Student: The target is the DUF2076 domain-containing protein from the Klebsiella/Raoultella group.

Target sequence: MTTDITELAQSLKAAAIDAKELAIIARYSKGRAAAEKFYALANPNNIIALVEALEKARQRIEELESDLSEWTDCKHDGATYYDMSGQERCGRCGADV

Starting minibinder: SSLLERLSSTLAQLVSQTRSISAILKSGGADTEEGEEALEEAVDAFEETFEELAELIDEALSS

Computed backbone of the complex, before any changes:
């Protein structure tokens, strides 16, 4: 079963918000130093930036995998077209035919 | 797909670590010596995993 990056990113955001609220309270305890370290890393700006970067990375990876799959798995059995150089190309993936 | 799997696995680990930190805090662990040590270890692990995730993201976007 493939794990959904978008779902995991939203889970991280929710978990970080919950943990941050608890860590703020812990700043008056023995665990203060650790709680402050977590707070510095998991602040709202860092988490928002991380989630945005994760979505971009997911999209980039899926683009690269889709392009590779079209080149390797395309049967080239559909319609073709001619590009401006006169090269006949597969209408599905754009590969030279 | 290997990079996507590594990204997903590392992100899932980060989620798990964040939830562990929450559990320690909810149990009042920050107020005890044993809990303080567990919290410090969990936050150190979270930091390491956070940095690994950032490296994987950079790798993906540099491809």
């Amino acid at each position: 079963m493939t794990t959904d990056i978008t779902e995991l990113a939203q889970s991280l955001k929710a978990a970080a918000i919950d943990a941050k609220e608890l860590a703020i309270i812990a700043r008056y305890s023995k665990g203060r130093a650790a709680a402050e370290k977590f707070y510095a890393l998991a602040n709202p700006n860092n988490i928002i930036a991380l989630v945005e970067a994760l979505e971009k990375a997911r999209q980039r990876i899926e683009e690269l995998e889709s392009d590779l799959s079209e080149w390797t798995d395309c049967k080239h059995d559909g319609a073709t077209y001619y590009d401006m150089s006169g090269q006949e190309r597969c209408g599905r993936c754009g590969a030279d035919v | 797909s290997s990079l996507l799997e590594r990204l997903s696995s590392t992100l899932a680990q980060l989620v798990s670590q964040t939830r562990s930190i929450s559990a320690i805090l909810k149990s009042g662990g920050a107020d005890t010596e044993e809990g303080e040590e567990a919290l410090e270890e969990a936050v150190d692990a979270f930091e390491e995993t956070f940095e690994e995730l950032a490296e994987l993201i950079d790798e993906a976007l540099s491809s």

All structures and binding effects here are predicted, not measured.

The first round is E36L/A60G. Binder E36 rests on target K30 and G31, and binder A60 on target A57 and I61. Does the pair reduce binding?

Tutor: Yes, it reduces predicted binding, so the start remains the running best. No reliable bound arrangement emerges, and neither mutation can be blamed alone.

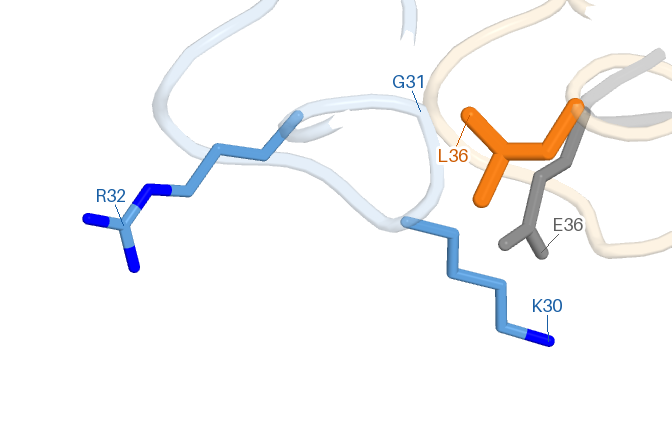
E36L near target K30, G31 and R32, with the old side chain gray, the new orange and target residues blue. Here and below, any dashes link polar atoms that lie close in one sampled model; the text follows the consensus of the predictions, so the two can differ.

Student: Binder E33 grazes target K30, and binder S63 makes a backbone hydrogen bond to target R60. Is E33R/S63T harmful or helpful?

Tutor: Harmful, by prediction, and it is dropped. The variant's placement is uncertain, so contacts cannot explain why.

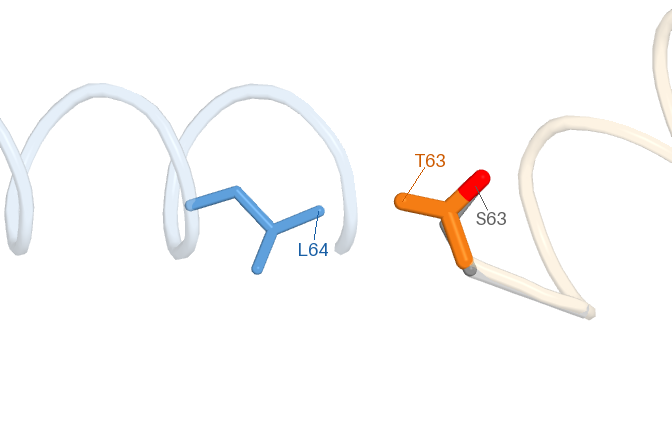
S63T beside target L64.

Student: Binder L7 touches target I5, and binder T18 touches target A15 and A16. Is L7I/T18F bad news for binding?

Tutor: No, it's very good news: predicted binding rises greatly, making this the running best. I7 still touches target I5, while F18 reaches target L12, A15, A16, A19, F38 and A42. The ring plausibly fills a nonpolar hollow, lined partly by small alanines, that threonine cannot span, though its effect isn't isolated.

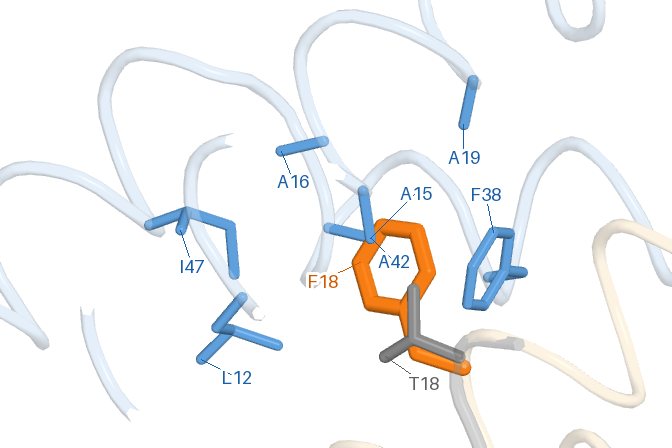
T18F among target L12, A15, A16, A19, F38 and A42.

Student: Binder L11 lies against target I5, L8 and L54, and binder F46 against target F38, L41 and A42. With L11M/F46I, which way would binding move?

Tutor: Sharply downward, the predictions say, with no dependable complex, so it is discarded. Both replacements are hydrophobic, suggesting that shape matters at one or both sites.

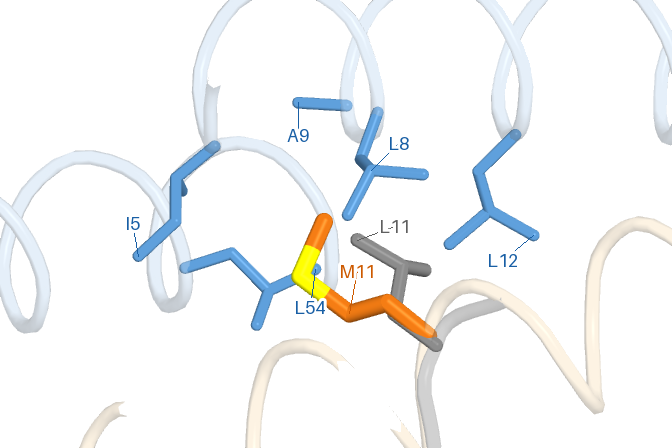
L11M among target I5, L8, A9, L12 and L54.

Student: Binder L25 contacts target L22. Would the binder bind better or worse after L25I?

Tutor: Better, as modelled, and the mutation is kept. I25 retains target L22 and adds A26 and Y39. Branching nearer the backbone may suit this nonpolar patch.

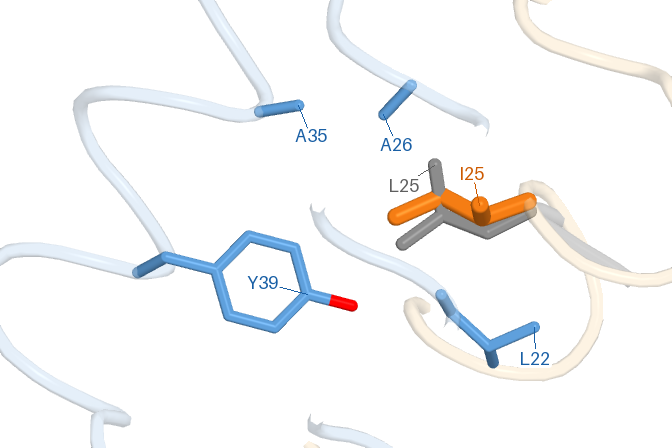
L25I near target L22, A26, A35 and Y39.

Student: Binder L3 leans on target I61. Does the L3E variant bind more tightly than the running best?

Tutor: No, it is expected to bind about as tightly, and isn't adopted. E3 still touches target I61 but approaches the like charge of target E65. This position near the helix end seems forgiving.

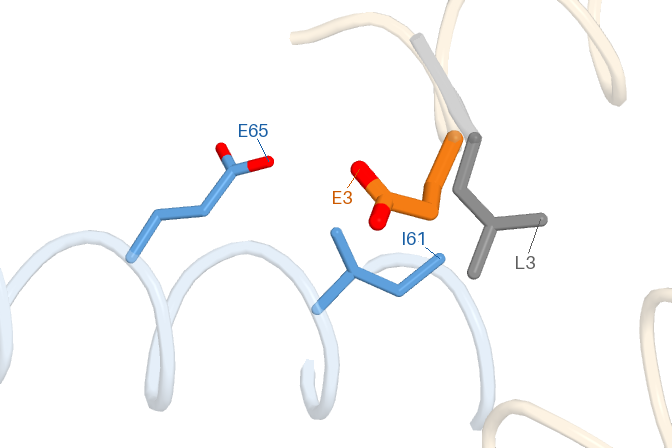
L3E beside target I61 and E65.

Student: In the binder's loop, A30 forms backbone hydrogen bonds with target K30 and G31, and D31 touches target S29. Does A30G/D31E reduce binding?

Tutor: Yes, computed binding falls, so the loop stays as it was. E31 keeps target S29, but G30 bonds only to target G31. Glycine may loosen the backbone pairing, although the glutamate could also contribute.

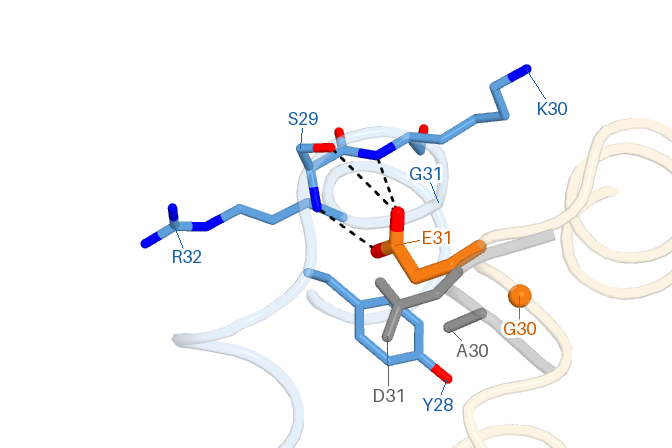
A30G/D31E beside target S29, K30 and G31.

Student: Binder I25 meets target L22, A26 and Y39. Is I25M harmful or helpful?

Tutor: Harmful, in the model, so isoleucine stays. M25 keeps target Y39 and gains F38, but loses L22 and A26. A compact, branched side chain probably fits better than a long, flexible one.

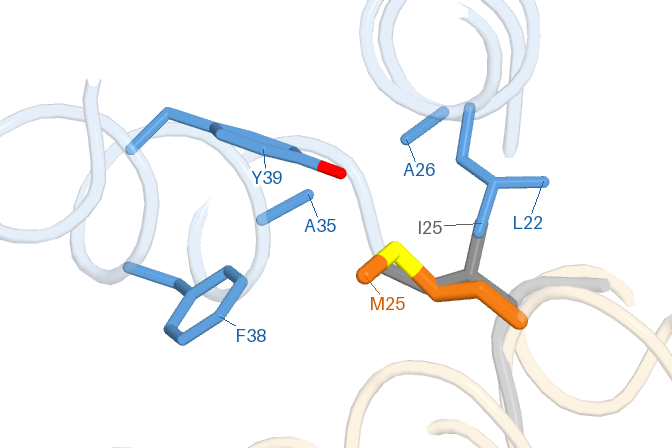
I25M among target L22, A26, F38 and Y39.

Student: Is D31P bad news, given that binder D31 sits against target S29?

Tutor: Yes, bad news for predicted binding, and it is set aside. P31 only brushes target K30, and binder A30 loses its hydrogen bond to target G31. Proline's rigid ring may distort the loop.

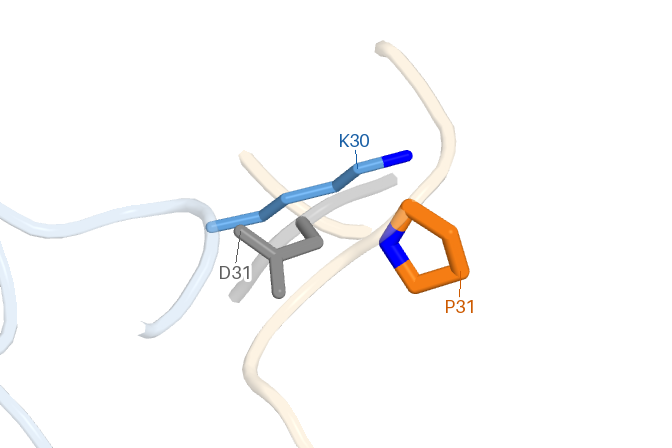
D31P near target K30.

Student: Binder A60 nestles against target A57 and I61. If the running best acquires A60M, where does binding go?

Tutor: Far downward, by prediction, so alanine stays. No trustworthy placement emerges, but methionine may be too long for this close approach between helices.

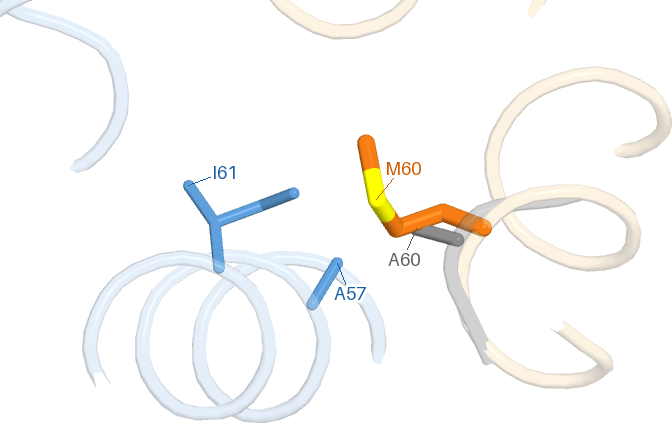
A60M beside target A57 and I61.

Student: Binder D31 touches target S29, and binder F50 covers target L41 and L50. Would binding be better or worse after D31Q/F50N?

Tutor: Much worse, as computed, and the pair is rejected. Q31 keeps target S29, whereas N50 loses target L41 and scarcely reaches L50. Putting a small polar amide where a ring covered leucines is the likelier cause, though it isn't tried alone.

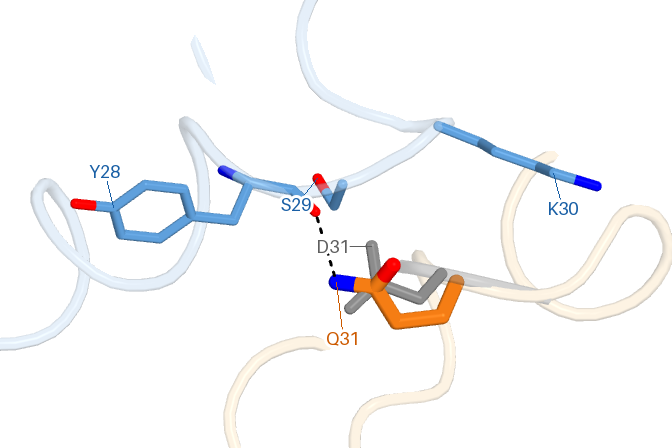
D31Q near target Y28, S29 and K30.

Student: Binder I7 contacts target I5, and binder L11 contacts target I5, L8 and L54. Does the I7V/L11H variant bind more tightly than the running best?

Tutor: No, far less tightly in the predictions, so neither is kept. V7 merely skims target L54, R58 and I61, while H11 meets target L8, L12 and L54. Both lose target I5, and burying polar histidine among leucines is probably costly.

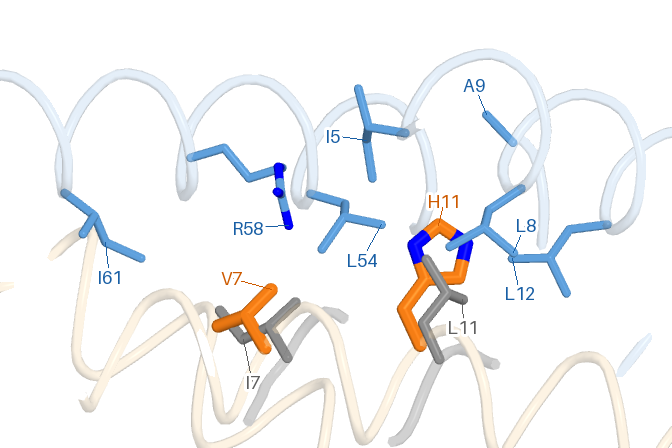
I7V/L11H among target I5, L8, L12, L54, R58 and I61.

Student: Binder L4 rests on target I5 and I61, and binder K26 on target L22. Does L4A/K26R reduce binding?

Tutor: No, it increases predicted binding and becomes the running best. A4 touches only target I61, and R26 stays on target L22. These contacts don't explain the gain, and neither mutation can take sole credit.

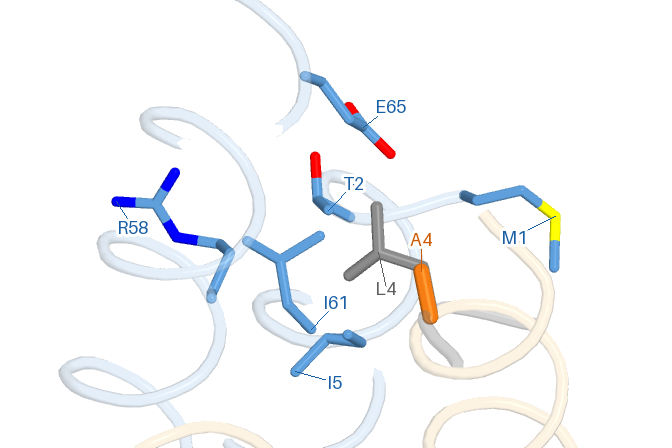
L4A near target M1, I5 and I61.

Student: Binder D44 forms a salt bridge with target K37, and binder A60 faces target A57 and I61. Is D44E/A60V harmful or helpful?

Tutor: Neither, apparently: modelled binding is similar, and the running best stands. E44 has no lasting target contact, while V60 keeps alanine's partners and adds target R60. Either the bridge matters little or the changes offset each other.

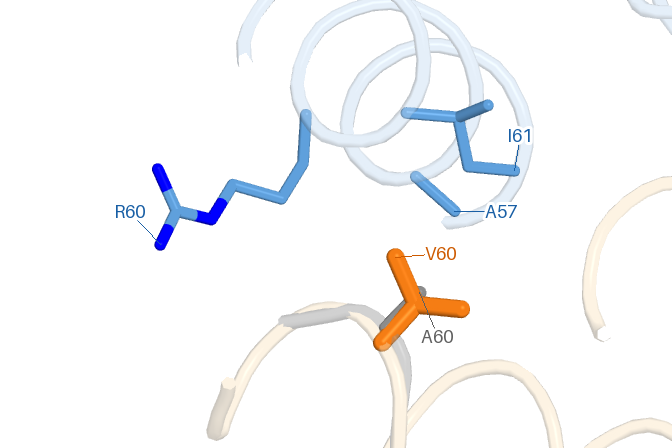
A60V beside target A57, R60 and I61.

Student: Binder E55 makes no consistent contact with the target. Is E55A bad news?

Tutor: No, neither good nor bad by prediction, and it isn't carried forward. A55 also stays off the interface, which probably explains the indifference.

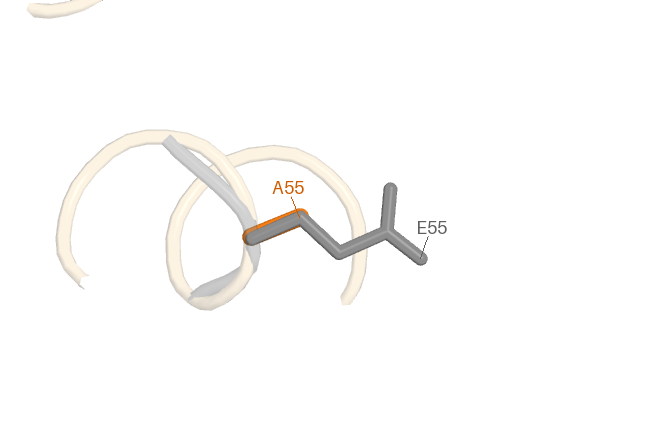
E55A, with no target residue close enough to draw.

Student: Binder A4 touches target I61, and binder F18 sits among target L12, A15, A16, A19, F38 and A42. Which direction would A4K/F18Y move binding?

Tutor: Downward, the model suggests, so it is dropped. K4 keeps target I61, Y18 loses target A19, and binder E5 loses target M1. Tyrosine's hydroxyl may suit the nonpolar hollow poorly, but lysine could be responsible too.

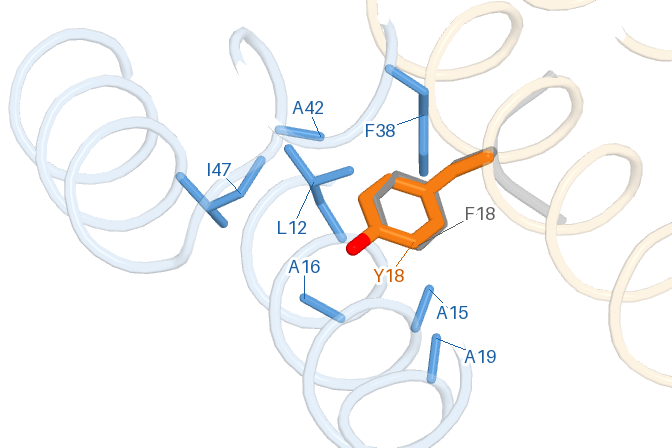
F18Y among target L12, A15, A16, A19, F38 and A42.

Student: Binder L53 lies on target L50 and L54, with binder A4 on target I61. Would binding be better or worse after A4K/L53I?

Tutor: Worse, as predicted, leaving the running best unchanged. Both positions keep their partners. Both A4K variants separate binder E5 from target M1 and fare worse despite a salt bridge from binder E47 to target K37. That casts suspicion on lysine without isolating it.

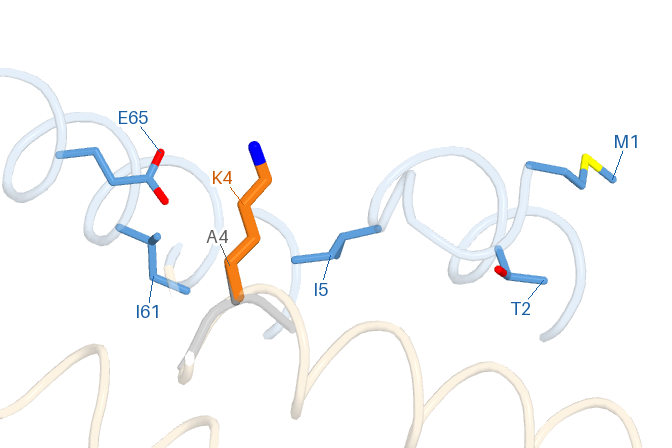
A4K near target M1, I5, I61 and E65.

Student: Which design is best overall?

Tutor: The one carrying L4A/L7I/T18F/L25I/K26R, predicted to bind far better than the start: SSLAERISSTLAQLVSQFRSISAIIRSGGADTEEGEEALEEAVDAFEETFEELAELIDEALSS

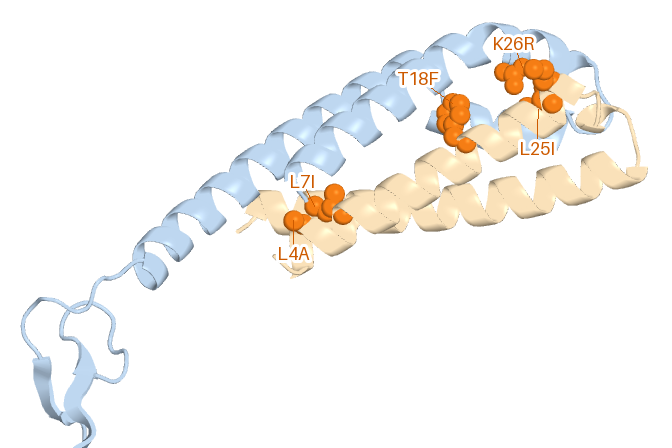
The final complex, with the target pale blue, the binder pale orange and the changed side chains as orange spheres.

Student: What does this target want from a binder?

Tutor: The predictions favor a closely fitted hydrophobic face across both binder helices. On the first, that means phenylalanine at 18 in the alanine-lined hollow, isoleucine at 25 against target L22 and Y39, and branched aliphatic residues at 7 and 11 near target I5. Binder A4 and R26 are favored as a pair. On the second, they favor keeping rings at 46 and 50 around target L41, leucine at 53, and a compact residue at 60. The loop does best with A30 and D31, its backbone paired with target K30 and G31.

They argue against methionine at binder 25 or 60 and proline at 31. Less certainly, since those mutations come in pairs, they disfavor polar groups at 11, 18 or 50, glycine at 30 and lysine at 4.